# Shaping a nanobody against CheW

The target is the chemotaxis protein CheW from Paenibacillaceae: MLLEQTQFIEFQIDQERYAFYIEDVQEIIKIQVLKQFPHAIPYVKGVINLRGQIVPVVSLRGLFHYREVEPTKDTRIIFVNHNNSIIGVIVDEVQRVASFSTIQPPPEKVGDMKGSTFVGIGVAEDGLVAIIRIGQIL

The starting binder is a nanobody: QVQLQESGGGLVQPGGSLRLSCAASGSTLFFFLEGWYRQPPGKQREWVATIFFFFMTFYADSVKGRFAISRDNAKNTVYLQMNDLKPEDTAVYYCNAVFFEEESWGQGTQVTVSS

In silico complex, binder last:
Amino acid sequence: MLLEQTQFIEFQIDQERYAFYIEDVQEIIKIQVLKQFPHAIPYVKGVINLRGQIVPVVSLRGLFHYREVEPTKDTRIIFVNHNNSIIGVIVDEVQRVASFSTIQPPPEKVGDMKGSTFVGIGVAEDGLVAIIRIGQIL
Amino acid sequence: QVQLQESGGGLVQPGGSLRLSCAASGSTLFFFLEGWYRQPPGKQREWVATIFFFFMTFYADSVKGRFAISRDNAKNTVYLQMNDLKPEDTAVYYCNAVFFEEESWGQGTQVTVSS
């Protein structure tokens, strides 16, 4: 029996493991200098010119209410699709393409966030991964 | 030059609702950020809500679940629907619009929630 494996892009925020569906991800780049705004709130990092298209960039740390940190060499921008728009999401590090043998319903709470923020919990050999879609966070 | 004009403020009882409007004029530029700030009596201006890139909305914790920001693209108008109002929401409310380094502020509209 052939089983199609759903694949994910696994990443980290503050050493916690998260994933986007690979089908939602357009591309991943190293952090770049962003056009910033006056009085930017913590979640809003600016806009970036991605091959002629202006794309908004947000901080996933900010959206998840983590403390903001300075970018490192591991910091990445994940460009995700949402309702025919592309959004850049800053994360601490991108780990791997992953598959999960089991995806469980989210618990009532994941860290400091409601479980309804998450699509599910991916079960891997070495731990648990919170699966998200950008539309459930925005 | 962009000009912003707030309206919709007034006196309301606790638990009541108001909708603020911020109309932009004199510009065809879109804004990356549009938002609401407020200045309570004797305090500094504080952030209330933001709409980023026409659709992404963010709220201060004190208003989350009670206030909703939206915009009407055809009218270049941003709204703040304020529900379940409390005395601590009493303030002058200012709208703000940002395009890169350019920032515009309205003159403010008073909201008073009687205790």
């Amino acid at each position: 029996m052939l089983l199609e494996q759903t694949q994910f892009i696994e990443f980290q925020i503050d050493q916690e493991r998260y994933a986007f569906y690979i089908e939602d991800v357009q591309e991943i780049i190293k952090i770049q200098v962003l056009k910033q705004f006056p009085h930017a709130i913590p979640y809003v990092k600016g806009v970036i010119n991605l091959r002629g298209q202006i794309v908004p960039v947000v901080s996933l740390r900010g959206l998840f209410h983590y403390r903001e940190v300075e970018p490192t060499k591991d910091t990445r921008i994940i460009f995700v699709n949402h309702n025919n728009s592309i959004i850049g999401v800053i994360v601490d590090e991108v780990q791997r393409v992953a598959s999960f043998s089991t995806i469980q319903p989210p618990p009532e709470k994941v860290g400091d966030m409601k479980g309804s923020t998450f699509v599910g919990i991916g079960v891997a050999e070495d731990g648990l991964v919170a699966i998200i879609r950008i539309g459930q966070i925005l | 030059q962009v000009q912003l004009q707030e309206s919709g403020g007034g006196l309301v009882q606790p638990g009541g609702s108001l909708r603020l409007s911020c109309a932009a004029s004199g510009s065809t530029l879109f804004f990356f950020l549009e938002g609401w700030y407020r200045q309570p009596p004797g305090k500094q201006r504080e952030w209330v809500a933001t709409i980023f890139f026409f659709f992404m909305t963010f709220y201060a914790d004190s208003v989350k679940g009670r206030f909703a920001i939206s915009r009407d693209n055809a009218k270049n108008t941003v709204y703040l629907q304020m529900n379940d109002l409390k005395p601590e929401d009493t303030a002058v409310y200012y709208c703000n619009a940002v395009f890169f380094e350019e920032e515009s502020w309205g003159q403010g509209t008073q909201v008073t929630v009687s205790s």

The target site combines a loop, K35 to V44, with strands carrying V47, Q53 to V58 and S85 to I87, and with I137 and L138 near the chain's end. Numbering runs sequentially along each chain, without an antibody scheme. Every structure and outcome here is computed, not measured. Each round edits the parent, the best design so far.

## CDR2 and its neighbors

Round 1 makes F32V, F53N and F54N. Binder F32 and F53 both lie on target V47 and I54, while F54 has no steady partner. Is the association predicted to weaken or strengthen? It strengthens greatly, and this becomes the parent. V32 keeps target I54, N53 has no lasting contact, and N54 hydrogen-bonds to target S85 and the I86 backbone. These bonds may anchor CDR2, though no edit is isolated.

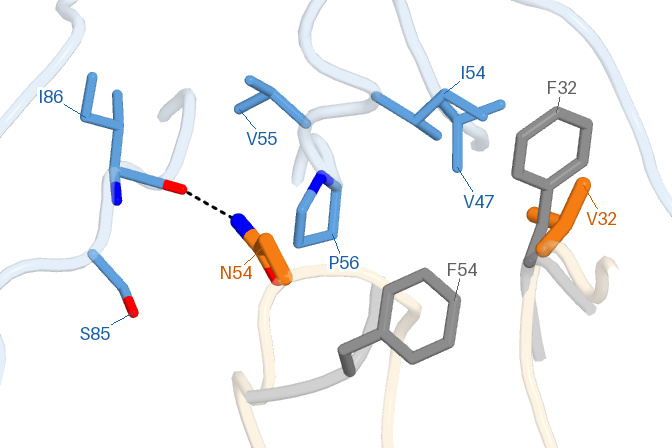
F32V and F54N near target I54, S85 and I86, with the old binder overlaid on the new pose; old side chains are gray, new ones orange and target residues blue. The close-ups each come from a single predicted structure, whose polar contacts are dashed; the text follows the consensus of the predictions, so the two can differ.

Round 2 tries F52L, N54A and Y59M. Binder F52 covers target F37, V44, V47 and P56, N54 holds its new bonds, and Y59 grazes target Y43. Would the model prefer this variant? No, the parent is far ahead. No reliable pose emerges, perhaps because both a ring and a polar anchor are gone.

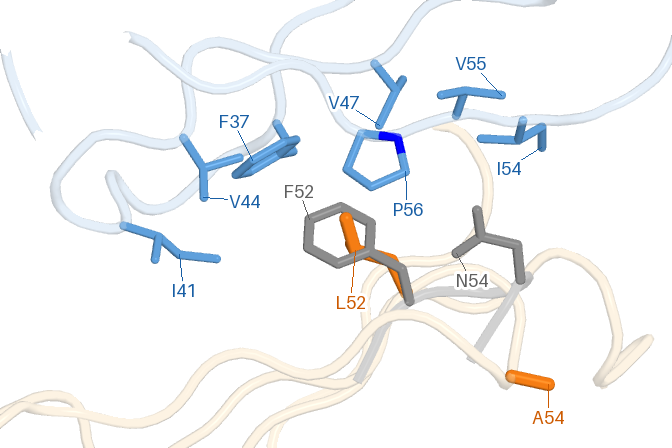
F52L and N54A on the parent's pose, near target F37, V47 and P56.

Round 3 makes V98Q in CDR3, where valine rests on target P38. Is this a predicted improvement? No, a step backward. Glutamine leans on target F37 instead, possibly a poor trade in this setting.

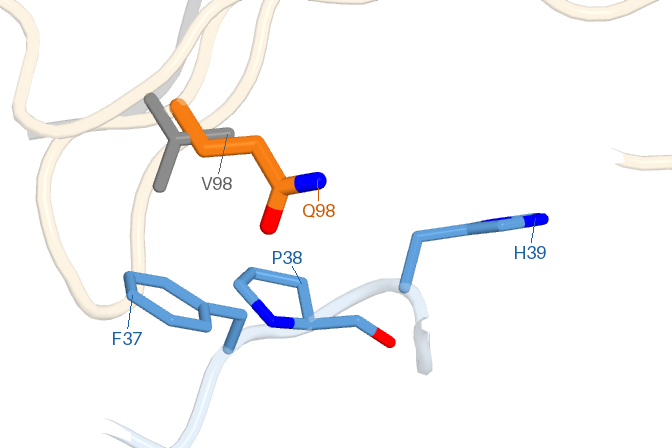
V98Q beside target F37, P38 and H39.

Round 4 combines N54F, Y59Q and E103D. Binder N54 bonds to target S85 and I86, Y59 brushes target Y43, and E103 touches target P38 and bonds to H39. Is predicted binding unchanged? No, it falls steeply, with no dependable pose. Phenylalanine lacks the hydrogen-bonding amide, and aspartate has a shorter reach than glutamate; either could matter.

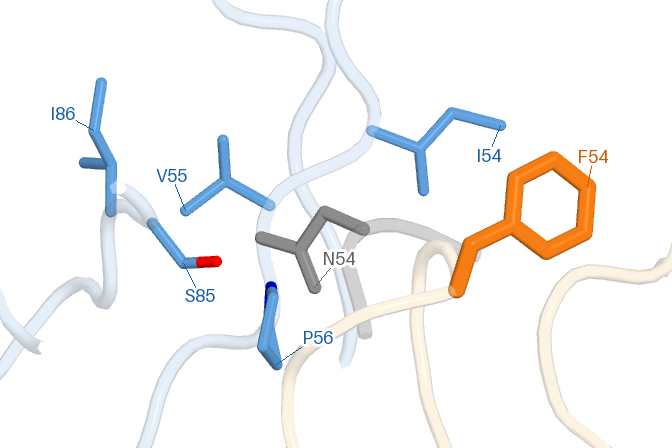
N54F on the parent's pose, near target S85 and I86.

Round 5 pairs N54F with T50M and E103L, replacing the same residues at 54 and 103 and a threonine against target I41. Does modelled affinity stay intact? No, it drops sharply, and the pose is again uncertain. Rounds 4 and 5 both alter positions 54 and 103, so the blame cannot be divided.

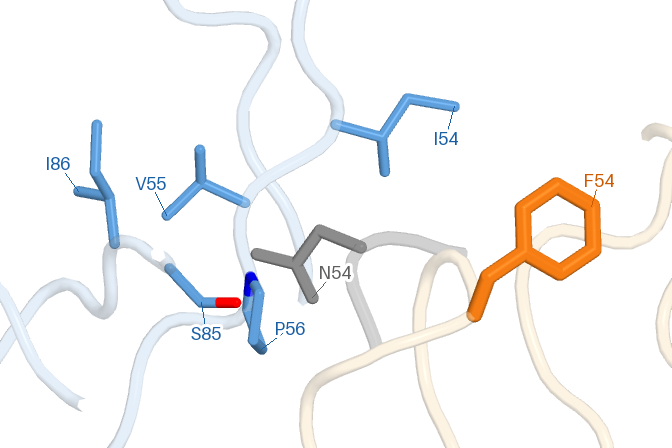
N54F overlaid on the parent's pose, by target P56, S85 and I86.

Round 6 makes M56A, trimming a side chain spread over target P56, H82, S85 and I87. Does the modelled complex tighten or loosen? It tightens, giving a new parent. Alanine keeps target P56 and I87 and adds a backbone hydrogen bond to S85, while framework K64 reaches target L138. A small residue probably lets CDR2 settle closer.

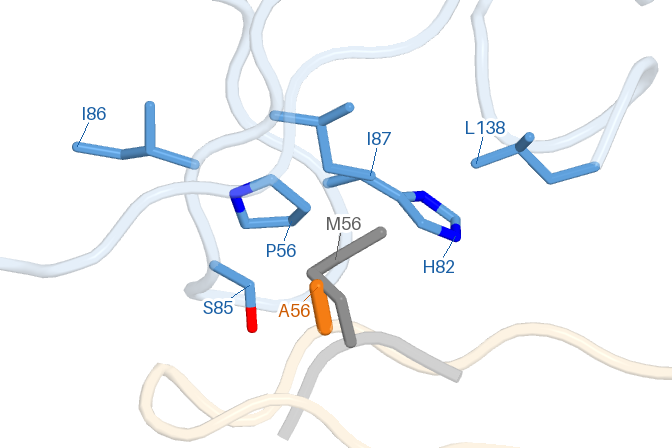
M56A among target P56, H82, S85 and I87.

Round 7 brings T50S, F52Y and E101K. Binder T50 meets target I41, F52 covers F37, V47 and P56, and E101 skims P38. Does the predicted association weaken or strengthen? It weakens greatly. S50 and K101 keep similar contacts, while Y52 trades target F37 for I41. A hydroxyl may suit this nonpolar patch poorly, though the charge reversal could also contribute.

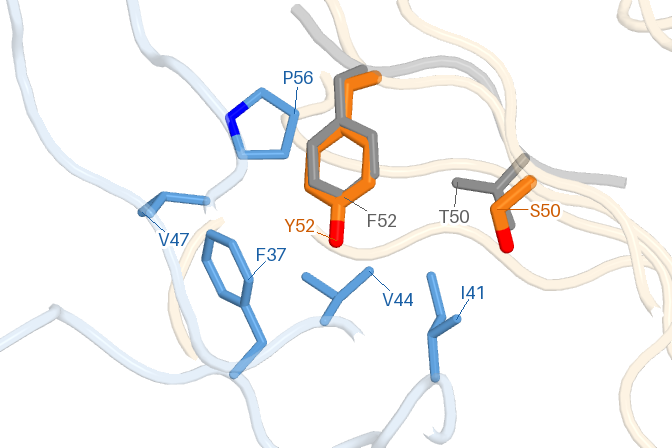
F52Y and T50S near target F37, I41, V47 and P56.

Round 8 tests F52L, A56E and E103L. Binder F52 occupies that patch, A56 nestles against target P56 and I87, and E103 now only grazes P38. Would the model favor the variant? No, it strongly favors the parent and finds no convincing pose. Losing the ring or crowding a charge into position 56 could explain this.

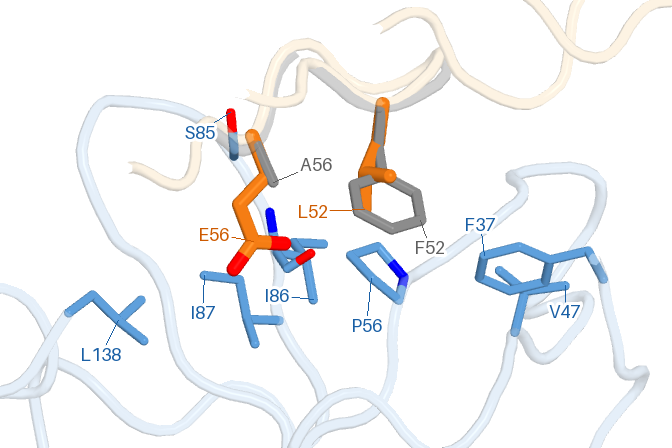
F52L and A56E on the parent's pose, near target V47, P56 and I87.

## CDR3 and the hydrophobic center

Round 9 makes F55G, V98Q and F99D. The backbone of binder F55 bonds to target S85, V98 lightly touches F37 and P38, and F99 has no steady partner. Is an improvement predicted? Yes, and all three edits are kept. Q98 packs against target F37 and P38, G55 grazes S85, and D99 grazes F37. Since V98Q alone hurt in round 3, either its value depends on context or the phenylalanine removals outweigh its cost.

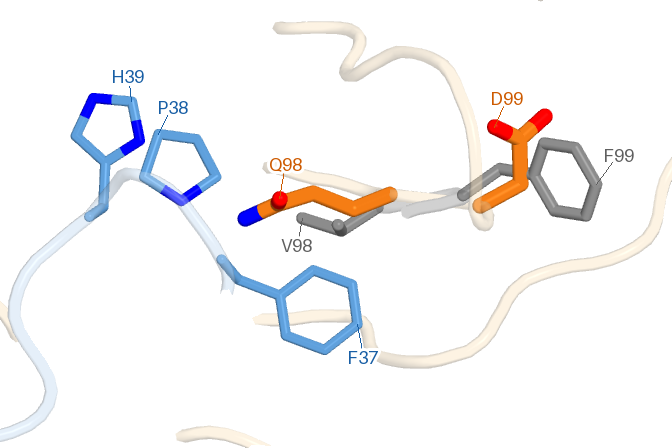
V98Q and F99D near target F37, P38 and H39.

Round 10 introduces F52V, A56F and F100E. Binder F52 covers target V44, V47 and P56, A56 bonds to S85, and F100 lies on K35 and I54. Is predicted binding unchanged? No, it declines steeply. V52 retains only target P56, and E100 only K35. F56 spreads from target H82 to L138 but loses the backbone bond, suggesting that broader contact cannot replace a close fit.

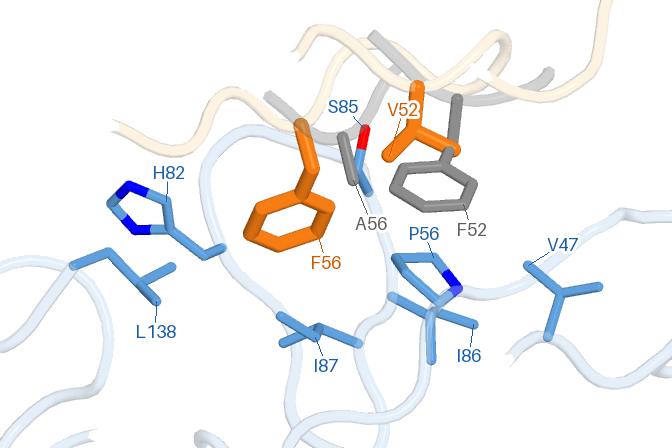
A56F and F52V near target V47, P56, S85 and I87.

Round 11 makes L29S at a CDR1 position with no steady target contact. Is modelled affinity intact? Yes, it is about the same, and the parent stays. Serine finds no partner either, so this position probably contributes little.

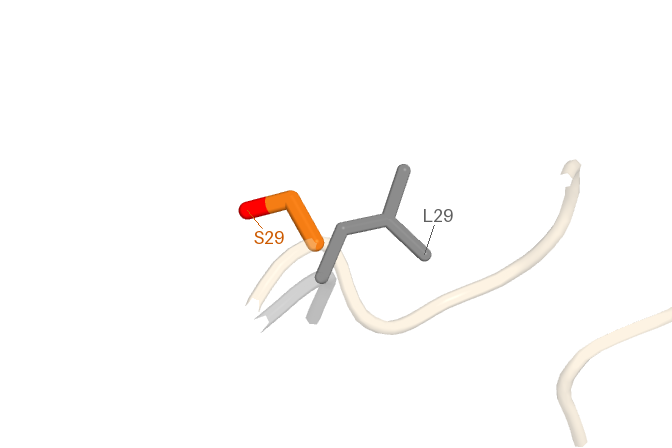
L29S, with no target residue close enough to draw.

Round 12 combines F52L, Y59N and D99W. Binder F52 covers target V44, V47 and P56, Y59's backbone bonds to Y43, and D99 brushes F37. Does the modelled complex tighten or loosen? It loosens greatly. The pose shifts, L52 loses target V47, N59 and W99 lack steady contacts, and binder N54 loses its bond to target S85. Leucine may underfill the center, though it never appears alone.

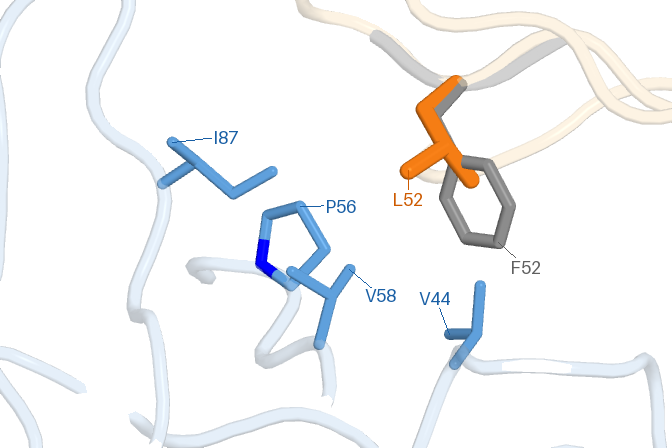
F52L near target V44 and P56, with the old binder overlaid on the new pose.

Round 13 makes D99S, where aspartate just reaches target F37. Does the predicted association weaken or strengthen? It does neither, so the parent stays. Serine makes the same light touch, suggesting that the charge is dispensable.

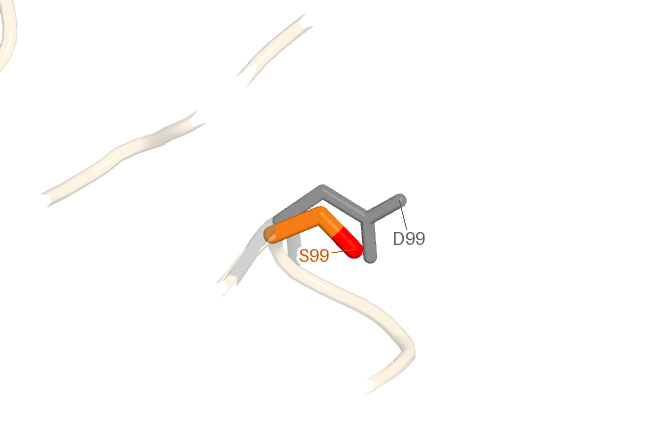
D99S, with no target residue near enough to show.

## CDR1 and the surrounding side chains

Round 14 makes V32D, replacing a valine against target F37, V47 and I54. Would the model prefer it? No, the parent is predicted to bind better. Aspartate keeps only target F37, and binder F30 loses target I54. A charge is likely costly among these nonpolar side chains.

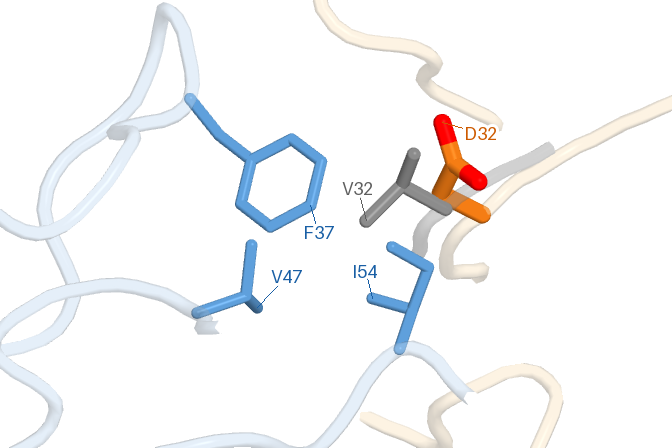
V32D beside target F37, V47 and I54.

Round 15 tries V32I, A56F and F58Y. Binder V32 sits as before, A56 bonds to target S85, and F58 spans target Y43, V44, P56, V58, I87 and L138. Is this a predicted improvement? No, a long step backward. I32 keeps only target I54, F56 again lacks the backbone bond, and Y58 leaves target P56, V58 and I87, bonding to the P42 backbone. The added bulk may displace CDR2.

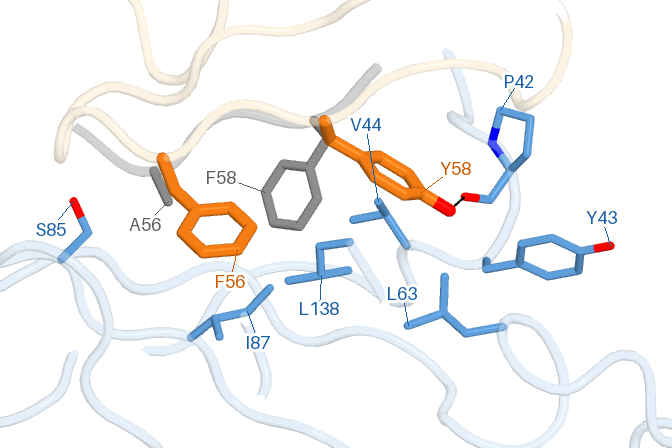
F58Y and A56F near target P42, V44, S85, I87 and L138.

Round 16 makes F52M, Q98L and F100W. Binder F52 covers target V44, V47 and P56, Q98 meets F37 and P38, and F100 touches I54 and bonds through its backbone to K35. Is predicted binding unchanged? No, it goes down. M52 exchanges target V44 and V47 for F37, L98 keeps only P38, and W100 gains V47 but loses the bond. Hydrophobicity alone seems insufficient without the matching shape.

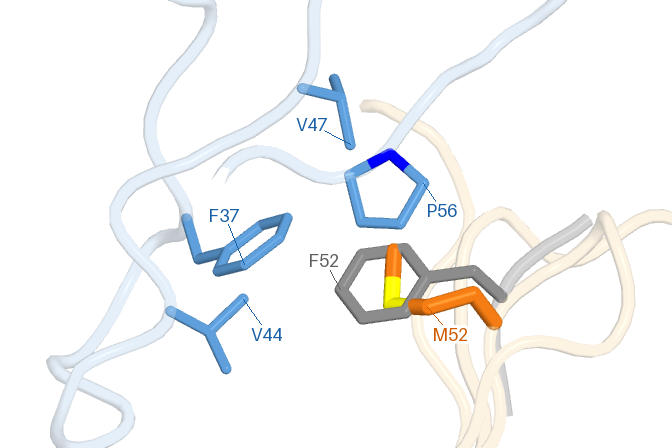
F52M among target F37, V44, V47 and P56.

Round 17 brings F30Y, N54D and F58L. Binder F30 rests on target I54, N54 engages Q53, S85 and I86, and F58 spans its broad patch. Does modelled affinity stay intact? No, it drops sharply. Y30 loses its contact, D54 keeps only the bond to target I86, and L58 gives up target V44, P56 and I87. Any of these losses could contribute.

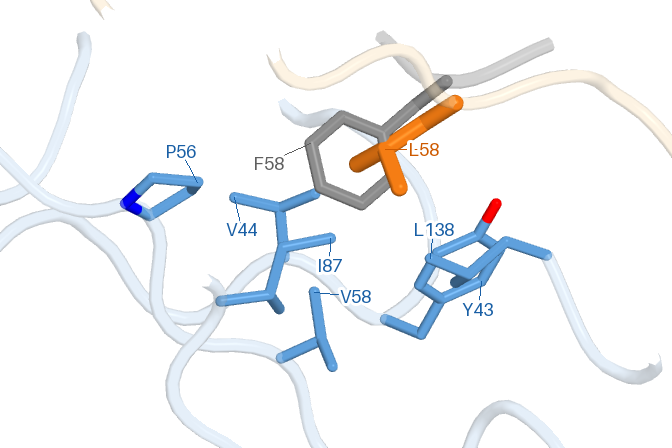
F58L near target Y43, V44, P56, V58, I87 and L138.

Round 18 makes L33N, T57I and E101D. Binder L33 touches target F37, while T57 and E101 have no steady partners. Does the modelled complex tighten or loosen? It tightens, and the edits are kept. N33 and D101 only graze the target, and I57 has no lasting contact. Elsewhere, binder F52 regains target F37, N54 bonds to target Q53, and Q98 bonds to the target H39 backbone. The benefit may be indirect; the edited residues' own contacts do not explain it.

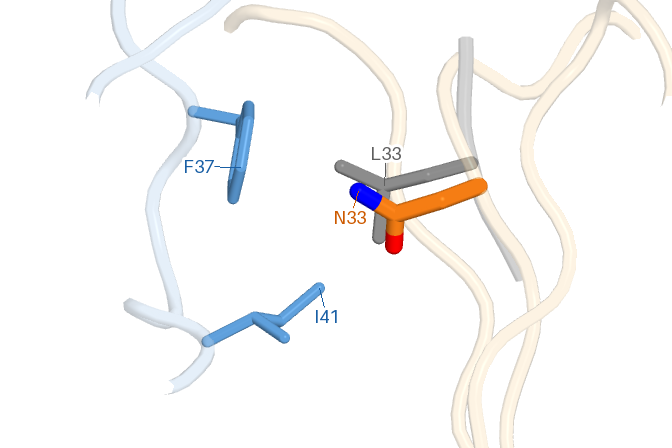
L33N beside target F37 and I41.

## What CheW wants from a binder

The round 18 design is the best overall, with a confidently modelled interface and far better predicted binding than the start: QVQLQESGGGLVQPGGSLRLSCAASGSTLFFVNEGWYRQPPGKQREWVATIFNNGAIFYADSVKGRFAISRDNAKNTVYLQMNDLKPEDTAVYYCNAQDFDEESWGQGTQVTVSS

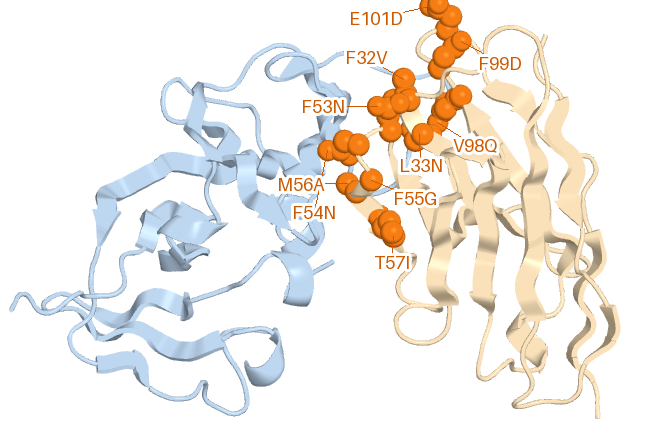
The final complex, with the target pale blue, the binder pale orange and side chains that differ from the start as orange spheres.

The predictions favor phenylalanine at binder 52, over target F37, I41, V44, V47 and P56, and at binder 58, over target P56, V58, I87 and L138. Every variant replacing either fared worse, though always with other edits present. Between them, the models favor a compact CDR2 turn, with N54 bonding to target Q53, S85 and I86, and the backbones of G55 and A56 bonding to S85.

Around this center, the favored design places binder F30 and F100 on target I54, W47 and T50 on target I41, and Q98 and E103 in hydrogen bonds with target H39. Binder 29 and 99 tolerate serine. The predictions argue against a negative charge at 32, bulk at 56, losing the amide at 54, and loading the loops with aromatic rings that have no steady partner.